The target was an NTP transferase domain-containing protein from Halobacteria.

Target sequence: MRERTVAIVQARMGSTRLPEKVLADIGDEPMLWHVHERARSASLVDDVVVATSTESQDDAVAEFCEDRGITYHRGSEEDVLDRYYEAATRNDADVVVRITADCPFLSPPVIDRVVRTYENGDADYVTNTLEYTHPDGLDVEVFGYEALERAWNEADDPAEREHVTYYLRESDEFSSRNVENVLDTSMYEFTDEDTILRWTVDYPADLEFVRAVYDRLTERGHWLFDQQSVFELLEREPALREVNEDR

Starting binder sequence: VTKKELRRRARKSKDPLLERLVRRNGPVMDAEELEELIERYRELRRSRGRSELFRFLSQYEDDF

Co-folded model of the target and the binder:
Amino acid sequence: MRERTVAIVQARMGSTRLPEKVLADIGDEPMLWHVHERARSASLVDDVVVATSTESQDDAVAEFCEDRGITYHRGSEEDVLDRYYEAATRNDADVVVRITADCPFLSPPVIDRVVRTYENGDADYVTNTLEYTHPDGLDVEVFGYEALERAWNEADDPAEREHVTYYLRESDEFSSRNVENVLDTSMYEFTDEDTILRWTVDYPADLEFVRAVYDRLTERGHWLFDQQSVFELLEREPALREVNEDR
Amino acid sequence: VTKKELRRRARKSKDPLLERLVRRNGPVMDAEELEELIERYRELRRSRGRSELFRFLSQYEDDF
Repeated sequence: MRERTVAIVQARMGSTRLPEKVLADIGDEPMLWHVHERARSASLVDDVVVATSTESQDDAVAEFCEDRGITYHRGSEEDVLDRYYEAATRNDADVVVRITADCPFLSPPVIDRVVRTYENGDADYVTNTLEYTHPDGLDVEVFGYEALERAWNEADDPAEREHVTYYLRESDEFSSRNVENVLDTSMYEFTDEDTILRWTVDYPADLEFVRAVYDRLTERGHWLFDQQSVFELLEREPALREVNEDR
Repeated sequence: VTKKELRRRARKSKDPLLERLVRRNGPVMDAEELEELIERYRELRRSRGRSELFRFLSQYEDDF
């Protein structure tokens, strides 16, 4: 029987930096919708599950999922490792793809590449964030159910459990492998070794930036654009590069 | 020391947790604040067990 790959998108209304951001609109749909649909579009992902908390403020996430027919799981607000473990268990995952809901440019081809690297190798944990060669916001982490279950059993301190994958990254018991970007970003003159491209939504200016990119790229009917399209846009419209620049 | 130089040092350190900490928190900190954050991270990395480091990192991550 083939391994079943489940992308788990963690999403909560509580954000210190940008409250309620996961349901903030980007174009005609909330950010969470975009992240969910992009994850679902990856060829090697069998299902997508939104993992949110049981806290009352996250009723809005659950209601959104129910309204759109999106599979979701409600678990602990702070024990995110447990939330992931329970979501993976209930959805019969053999392989888990960890996604956070602040990545509206999430790339189906990048997801597939990380999953394929995991499937074709013997590392317990495969990600594109052990050495950063992608813009922020294209983060993908892949690990097996057995590794998740082991972390769930072994991580005792609440601090270890608050993040799904810190235990996997830092324990000597798990092997890891990085996936590098196949796009040669040096072909774009506006990038250099010191350029940080922030495509996550952490601050209000990030949401402004992402909305501006979506407005330009979806006017051409391509809601499922990928990183190359964004780079080409930023080269054509330099002013966009300044929208969410560092302080 | 500038924020640009602090980010460059974090990238060259080949420490992905430090690099993430700097990339995600730098936009709302001045250079002095960011340098203190980095120094605190490095103290914890050198002298503390895994749990205390993760507790520190949790303070500087968005919760999903």

Every structure and binding outcome described here was predicted by computation rather than measured.

The first candidate put valine in place of Leu17, a residue in the binder's helix 2 that rested against target Tyr166 and Glu170. The valine form was predicted to grip the target about as tightly, so the starting design remained the current lead. Val17 only grazed target Arg169 and Glu170, suggesting that leucine's packing had contributed little.

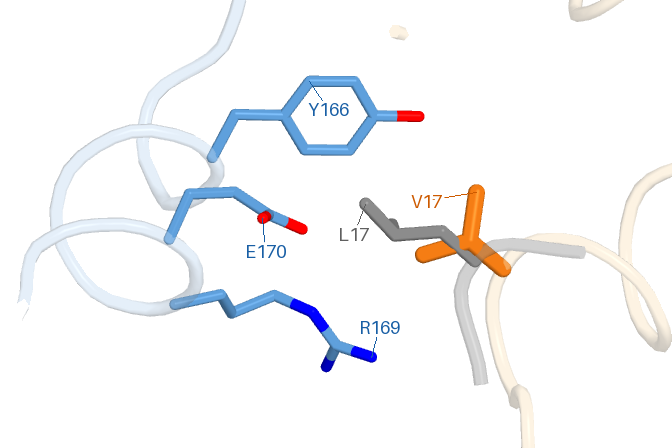
Valine in place of Leu17 near target Tyr166, Arg169 and Glu170, with the old side chain gray, the new one orange and target residues blue. Dashes in these pictures mark polar contacts in a single prediction; the description keeps to bonds found in a majority of the models.

The next candidate put phenylalanine in place of the same Leu17. The predicted verdict on binding was favorable, and this became the current lead. Phe17 lay against target Tyr166 and Arg169. An aromatic ring can stack with both tyrosine and arginine, and probably covered this patch better than leucine or valine.

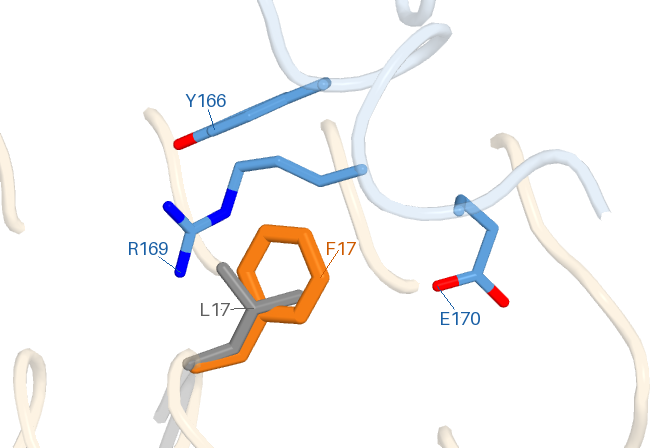
Phenylalanine in place of Leu17, near target Tyr166, Arg169 and Glu170.

Three mutations followed together: lysine in place of Arg8 in helix 1, with proline in place of Arg20 and lysine in place of Arg23 in helix 2. These arginines had formed salt bridges to target Asp194, Asp139 and Asp136, respectively. As far as predicted binding went, the combination was severely detrimental. No reliable bound arrangement emerged. Proline was a plausible culprit, since it removes the charge and disrupts helices, but its effect was not isolated.

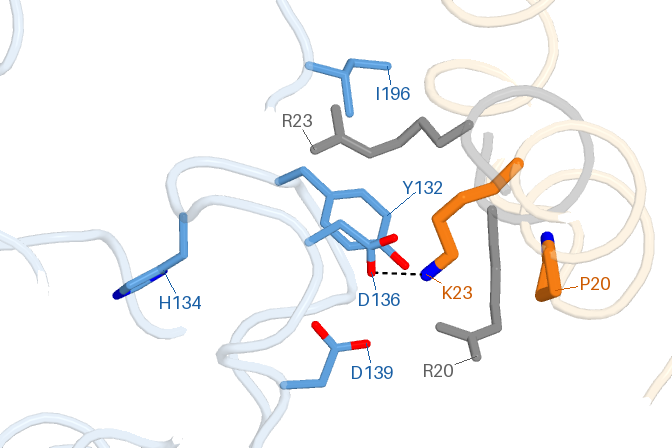
Lysine in place of Arg23 and proline in place of Arg20, with target Tyr132, Asp136 and Asp139.

Another candidate carried isoleucine in place of Phe54 and lysine in place of Ser58 in helix 4, plus aspartate in place of Glu61 in the tail. Phe54 had covered target Ala159, Glu160, Tyr166 and Glu170, Ser58 had hydrogen-bonded to target Glu162, and Glu61 had made only glancing contact. Introduced into the current lead, these were a setback for modelled binding. Lys58 reached the backbone of target Glu162, but Ile54 fell short of target Glu170, so reduced coverage may have contributed.

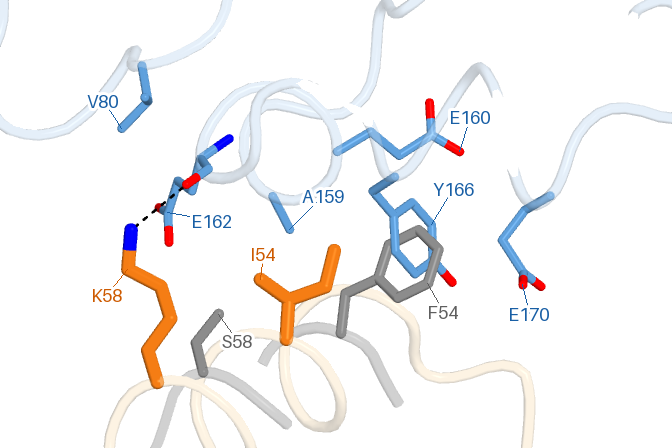
Isoleucine in place of Phe54 and lysine in place of Ser58, with target Ala159, Glu160, Glu162, Tyr166 and Glu170.

Tyrosine was then tried in place of Arg50, which had reached from helix 4 to pair with target Glu160 and lean on target Glu170. The mutation greatly weakened predicted binding. The binder could not be placed with confidence, perhaps because this acidic patch needed a positive partner.

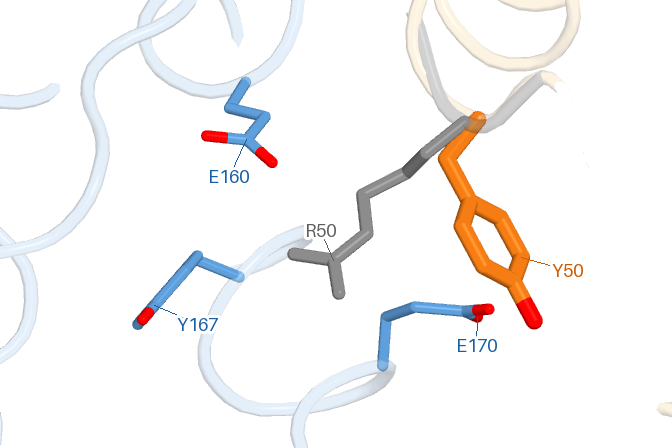
Tyrosine in place of Arg50, overlaid on the earlier design's pose, with target Glu160, Tyr167 and Glu170.

Also in helix 4, arginine went in place of Leu57, which had sat against target Tyr166. The model indicated sharply impaired binding. It gave no dependable complex, but a charged group may have been a poor substitute for a nonpolar contact with the ring.

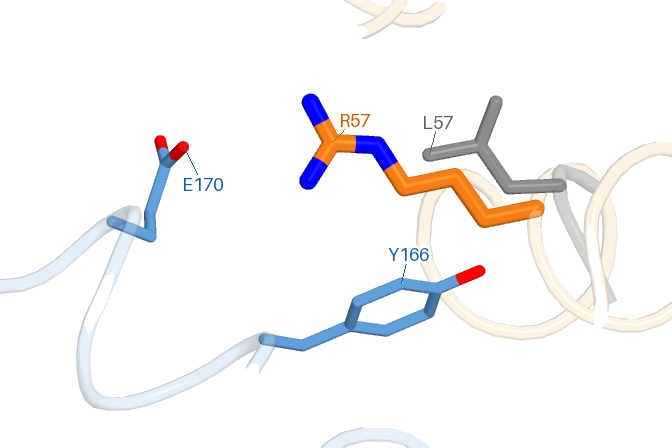
Arginine in place of Leu57, overlaid on the earlier design's pose, with target Tyr166 and Glu170.

Helix 2 next received isoleucine in place of Pro16 and lysines in place of Arg20 and Arg24. Pro16 had touched target Leu130, Arg20 had paired with target Asp139, and Arg24 with target Asp102 and Asp202. This form was predicted to grip the target far less tightly. Ile16 met target His163, Tyr166 and Arg169, and Lys24 kept its position's salt bridges. Lys20, however, lost its partner and sat near the positive target Arg98, suggesting that charge alone could not replace arginine's reach and hydrogen-bonding geometry.

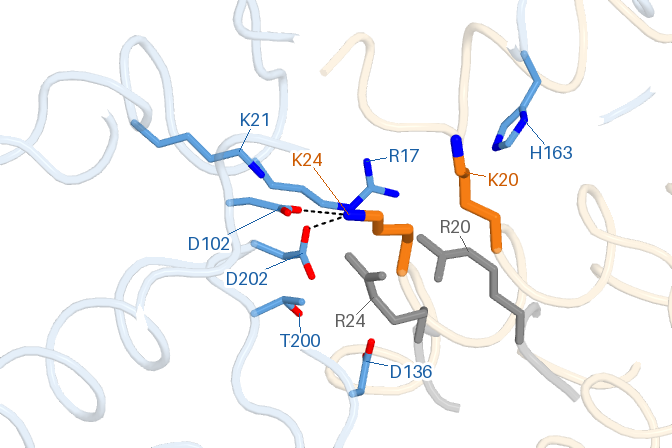
Lysines in place of Arg24 and Arg20, with target Asp102, Asp136 and Asp202.

The following candidate had arginine in place of Phe17, tyrosine in place of Phe54 and leucine in place of Phe64. The first two rings had both touched target Tyr166, while the terminal Phe64 had nestled among target Gln10, Lys21, Thr100, Ala101 and Asp102. For this trio, the computed binding verdict was unfavorable. Arg17 paired with target Glu170 and Tyr54 retained most of the old packing, but Leu64 held only target Thr100. An underfilled pocket was one likely cost.

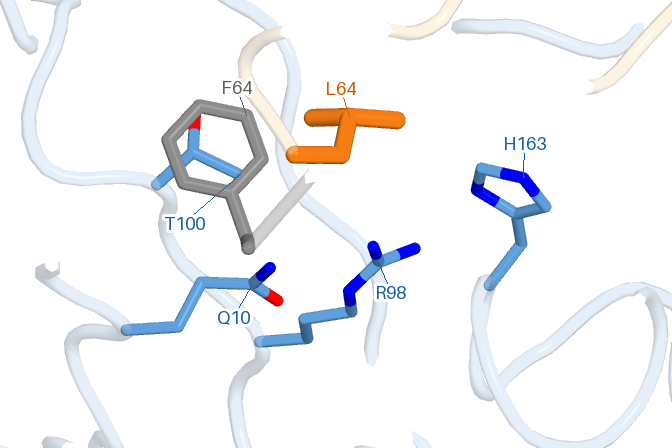
Leucine in place of Phe64, with the old binder overlaid on the new pose near target Gln10, Arg98, Thr100 and His163.

Next came arginine in place of Lys14, isoleucine in place of Arg20 and glycine in place of Pro27. Lys14 and Arg20 had paired with target Glu131 and Asp139, while the loop residue Pro27 had touched target Arg198 and Asp246 and bonded to the backbone of target Arg247. For predicted binding, the set was strongly detrimental. The binder shifted, and all three new residues merely brushed the target. Lost salt bridges and a looser loop could both have mattered.

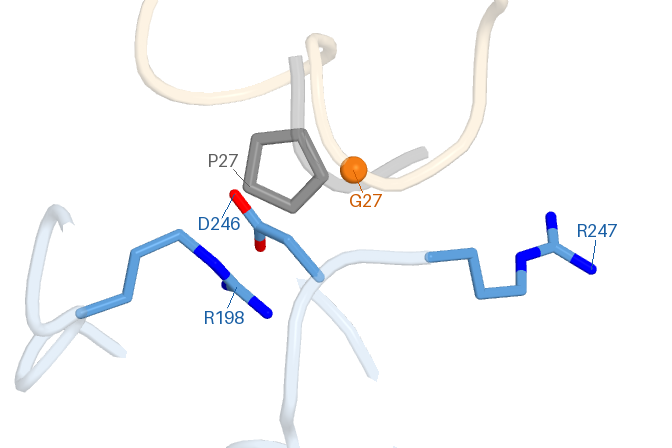
Glycine in place of Pro27, with target Arg198, Asp246 and Arg247.

Another candidate combined leucine in place of Phe17, alanine in place of Arg20 and glutamine in place of Phe64. The old residues had engaged the target's Tyr166 patch, Asp139 and Thr100 pocket, respectively. Introduced together, the mutations were a major setback for predicted binding. Leu17 resumed its original contacts, Ala20 touched target Tyr132 without a salt bridge, and Gln64 kept only target Gln10. Losses at several sites probably added up.

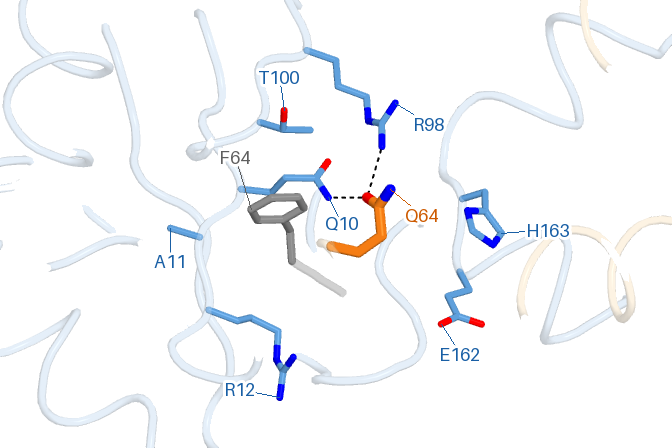
Glutamine in place of Phe64, with target Gln10, Ala11 and Thr100.

Glutamate in place of Asn25 was then combined with leucine in place of Arg55 and tyrosine in place of Leu57. Asn25 in helix 2 had hydrogen-bonded to target Arg17, while the helix 4 pair had touched target Ala159 and Tyr166. These mutations weakened computed binding drastically. With no trustworthy arrangement to inspect, contacts could not explain why.

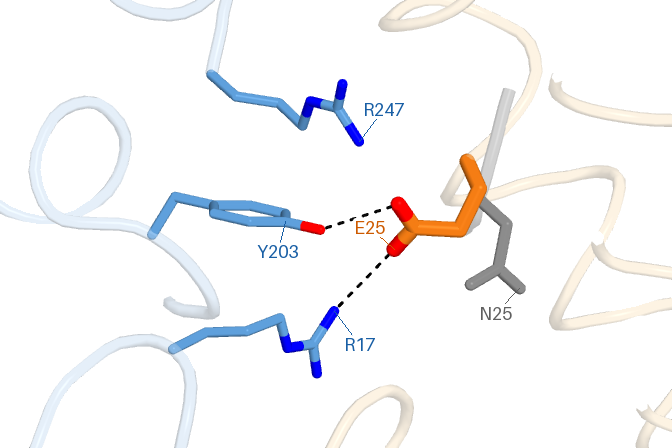
Glutamate in place of Asn25, with target Arg17, Tyr203 and Arg247.

The next candidate put phenylalanines in place of Arg7 and Gly26, and serine in place of Asp63. Arg7 in helix 1 had touched target Ile196 and paired with target Asp246, Gly26 in helix 2 had lacked a steady partner, and Asp63 in the tail had grazed target Arg12 and Gly14. The model indicated improved binding, and all three mutations joined Phe17 in the current lead. Both new rings settled against target Ile196, while Ser63 hydrogen-bonded to target Arg12 and Glu162. Covering a nonpolar side chain and removing a negative charge near a glutamate could each have helped, though neither was tested alone.

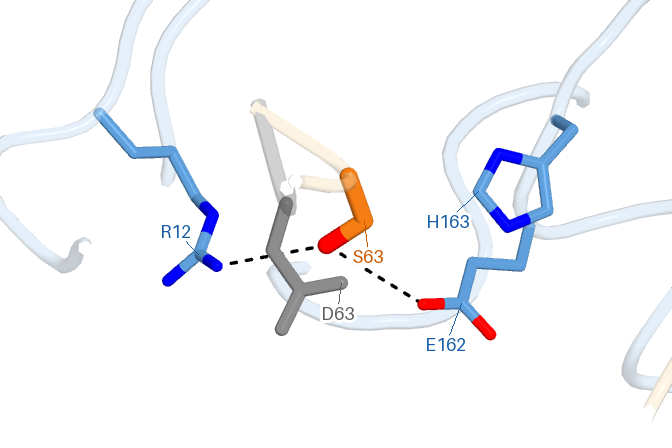
Serine in place of Asp63, with target Arg12, Glu162 and His163.

Helix 2 then took leucine in place of Arg20, asparagine in place of Arg23 and isoleucine in place of Arg24. Together, these arginines had formed salt bridges with target Asp136, Asp139 and Asp202. This form was expected to grip the target much less tightly. No convincing complex was found, plausibly because the acidic surface had lost its complementary charges.

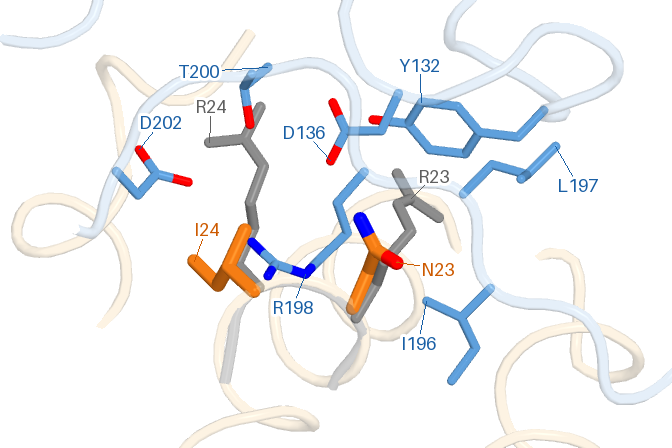
Isoleucine in place of Arg24 and asparagine in place of Arg23, overlaid on the earlier design's pose, with target Tyr132, Asp136 and Asp202.

Lysine in place of Arg11 came next, with methionines in place of Arg20 and Glu61. Arg11 in helix 1 had bonded to the backbone of target Glu193, Arg20 had engaged target Tyr132 and Asp139, and Glu61 had leaned on target His163. As far as modelled binding went, this was highly detrimental. Lys11 switched to the backbone of target Tyr132, Met20 moved to target Tyr166, and Met61 made only faint contact. The missing salt bridge at binder position 20 was again a suspect.

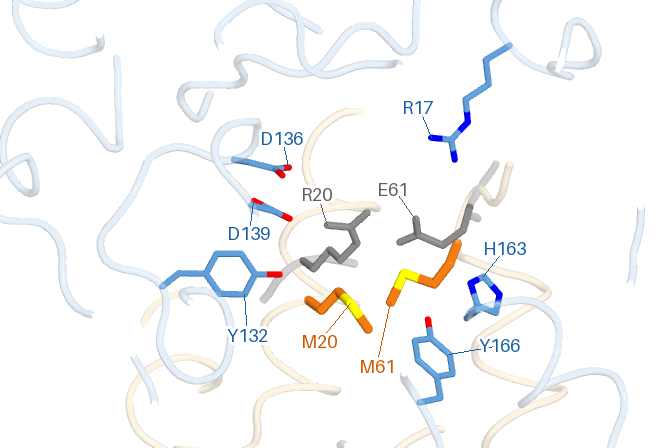
Methionines in place of Arg20 and Glu61, with target Tyr132, Asp139, His163 and Tyr166.

A single mutation followed: arginine in place of Glu19, a helix 2 residue that had rested on target Tyr132. Introduced into the current lead, it was a large setback for predicted binding. The binder's placement became uncertain. The old contact did not explain so large an effect, though another positive charge might have repelled the binder's own Arg20 and Arg23.

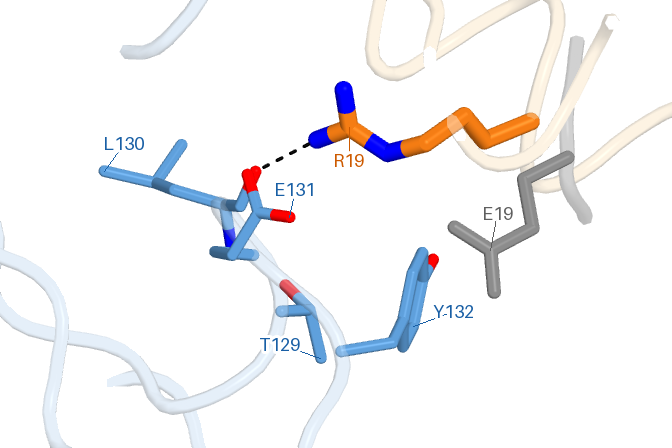
Arginine in place of Glu19, with target Leu130, Glu131 and Tyr132.

Another candidate had isoleucine in place of Glu19, tryptophan in place of Arg24 and serine in place of Asp62. Glu19 had touched target Tyr132, Arg24 had paired with target Asp136 and Asp202, and Asp62 with target Arg17 and Lys21. The mutations greatly weakened modelled binding. Ile19 still met the tyrosine, but Trp24 found no stable partner and Ser62 only skimmed the surface. The binder's unchanged Arg20 also lost target Asp139, suggesting that the disruption spread.

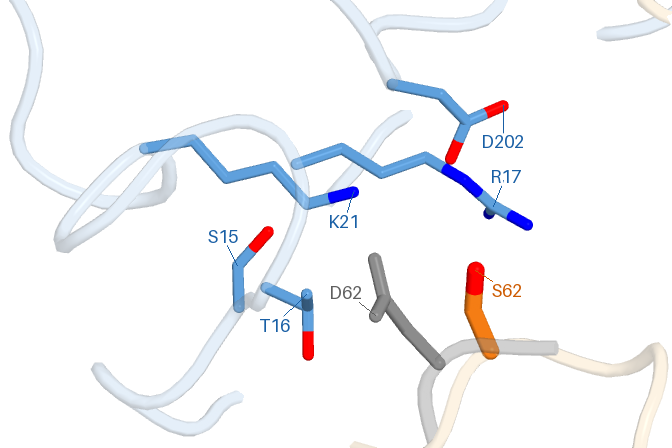
Serine in place of Asp62, with target Ser15, Arg17, Lys21 and Asp202.

Alanine in place of Arg11 was tried with serine in place of Phe26 and aspartate in place of Ser63. Arg11 had contacted target Glu193, Phe26 had covered target Ile196, and Ser63 had bonded to target Arg12 and Glu162. The model indicated impaired binding. Ala11 made no lasting contact, Ser26 bonded to target Asp246, and Asp63 bonded to target Gln10 but lay near the negative target Glu162. The new hydrogen bonds apparently did not offset lost packing and added repulsion.

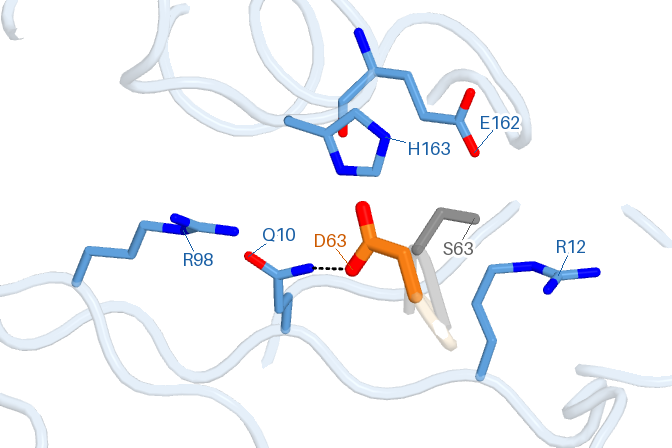
Aspartate in place of Ser63, with target Gln10, Arg12, Glu162 and His163.

A related candidate again had alanine in place of Arg11 and aspartate in place of Ser63, now with phenylalanine in place of Glu61, which had touched target His163. This form was predicted to grip the target far less tightly than the current lead. The binder shifted, with Ala11 out of steady contact, Phe61 just brushing target Arg17, and Asp63 near the negative target Asp102. The altered tail may have fitted poorly, but the three effects could not be separated.

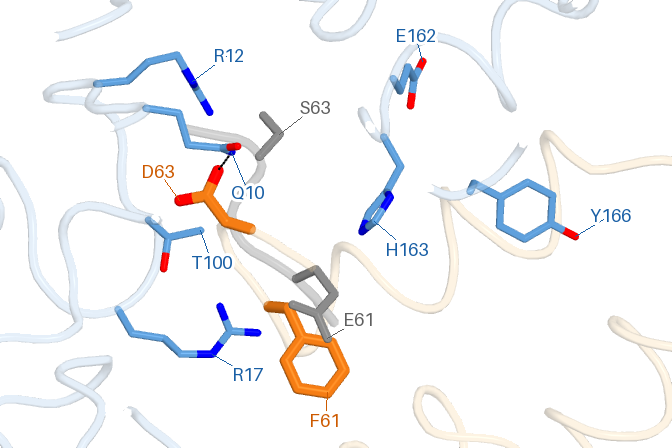
Aspartate in place of Ser63 and phenylalanine in place of Glu61, with target Gln10, Arg17, Thr100 and His163.

The best design overall carried phenylalanines in place of Arg7, Leu17 and Gly26, and serine in place of Asp63. Its predicted binding was far better than that of the starting design, and its interface was modelled with confidence.

Final binder sequence: VTKKELFRRARKSKDPFLERLVRRNFPVMDAEELEELIERYRELRRSRGRSELFRFLSQYEDSF

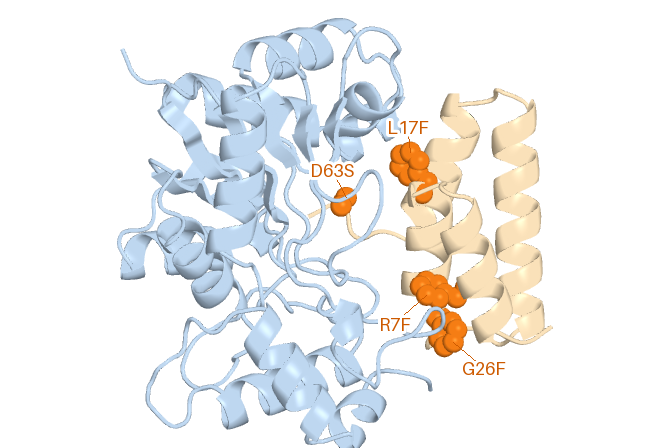
The whole final complex, with the target pale blue, the binder pale orange and side chains that differ from the start as orange spheres.

The predictions favored a binder that met this target's acidic surface with arginines: Arg20, Arg23 and Arg24 facing target Asp139, Asp136 and Asp202, and Arg50 facing target Glu160. Every candidate lacking Arg20 fared far worse, even with lysine there, although each carried other mutations too.

Around those charges, the predictions favored aromatic and nonpolar side chains. Phe17 against target Tyr166 was the only gain traced to one mutation, and Leu57 did not tolerate arginine. Combined mutations also supported Phe7 and Phe26 on target Ile196, Phe54 beside target Tyr166, and Phe64 in the pocket around target Thr100. In the binder's tail, they pointed to an acidic Asp62 near target Arg17 and Lys21, followed by a small, neutral hydrogen-bonding residue at position 63.

The predictions argued against stripping away the binder's key arginines, shrinking its terminal ring or restoring a negative charge at position 63. They also argued against adding positive charge indiscriminately, since arginine at binder position 19 or 57 was enough on its own to weaken modelled binding severely.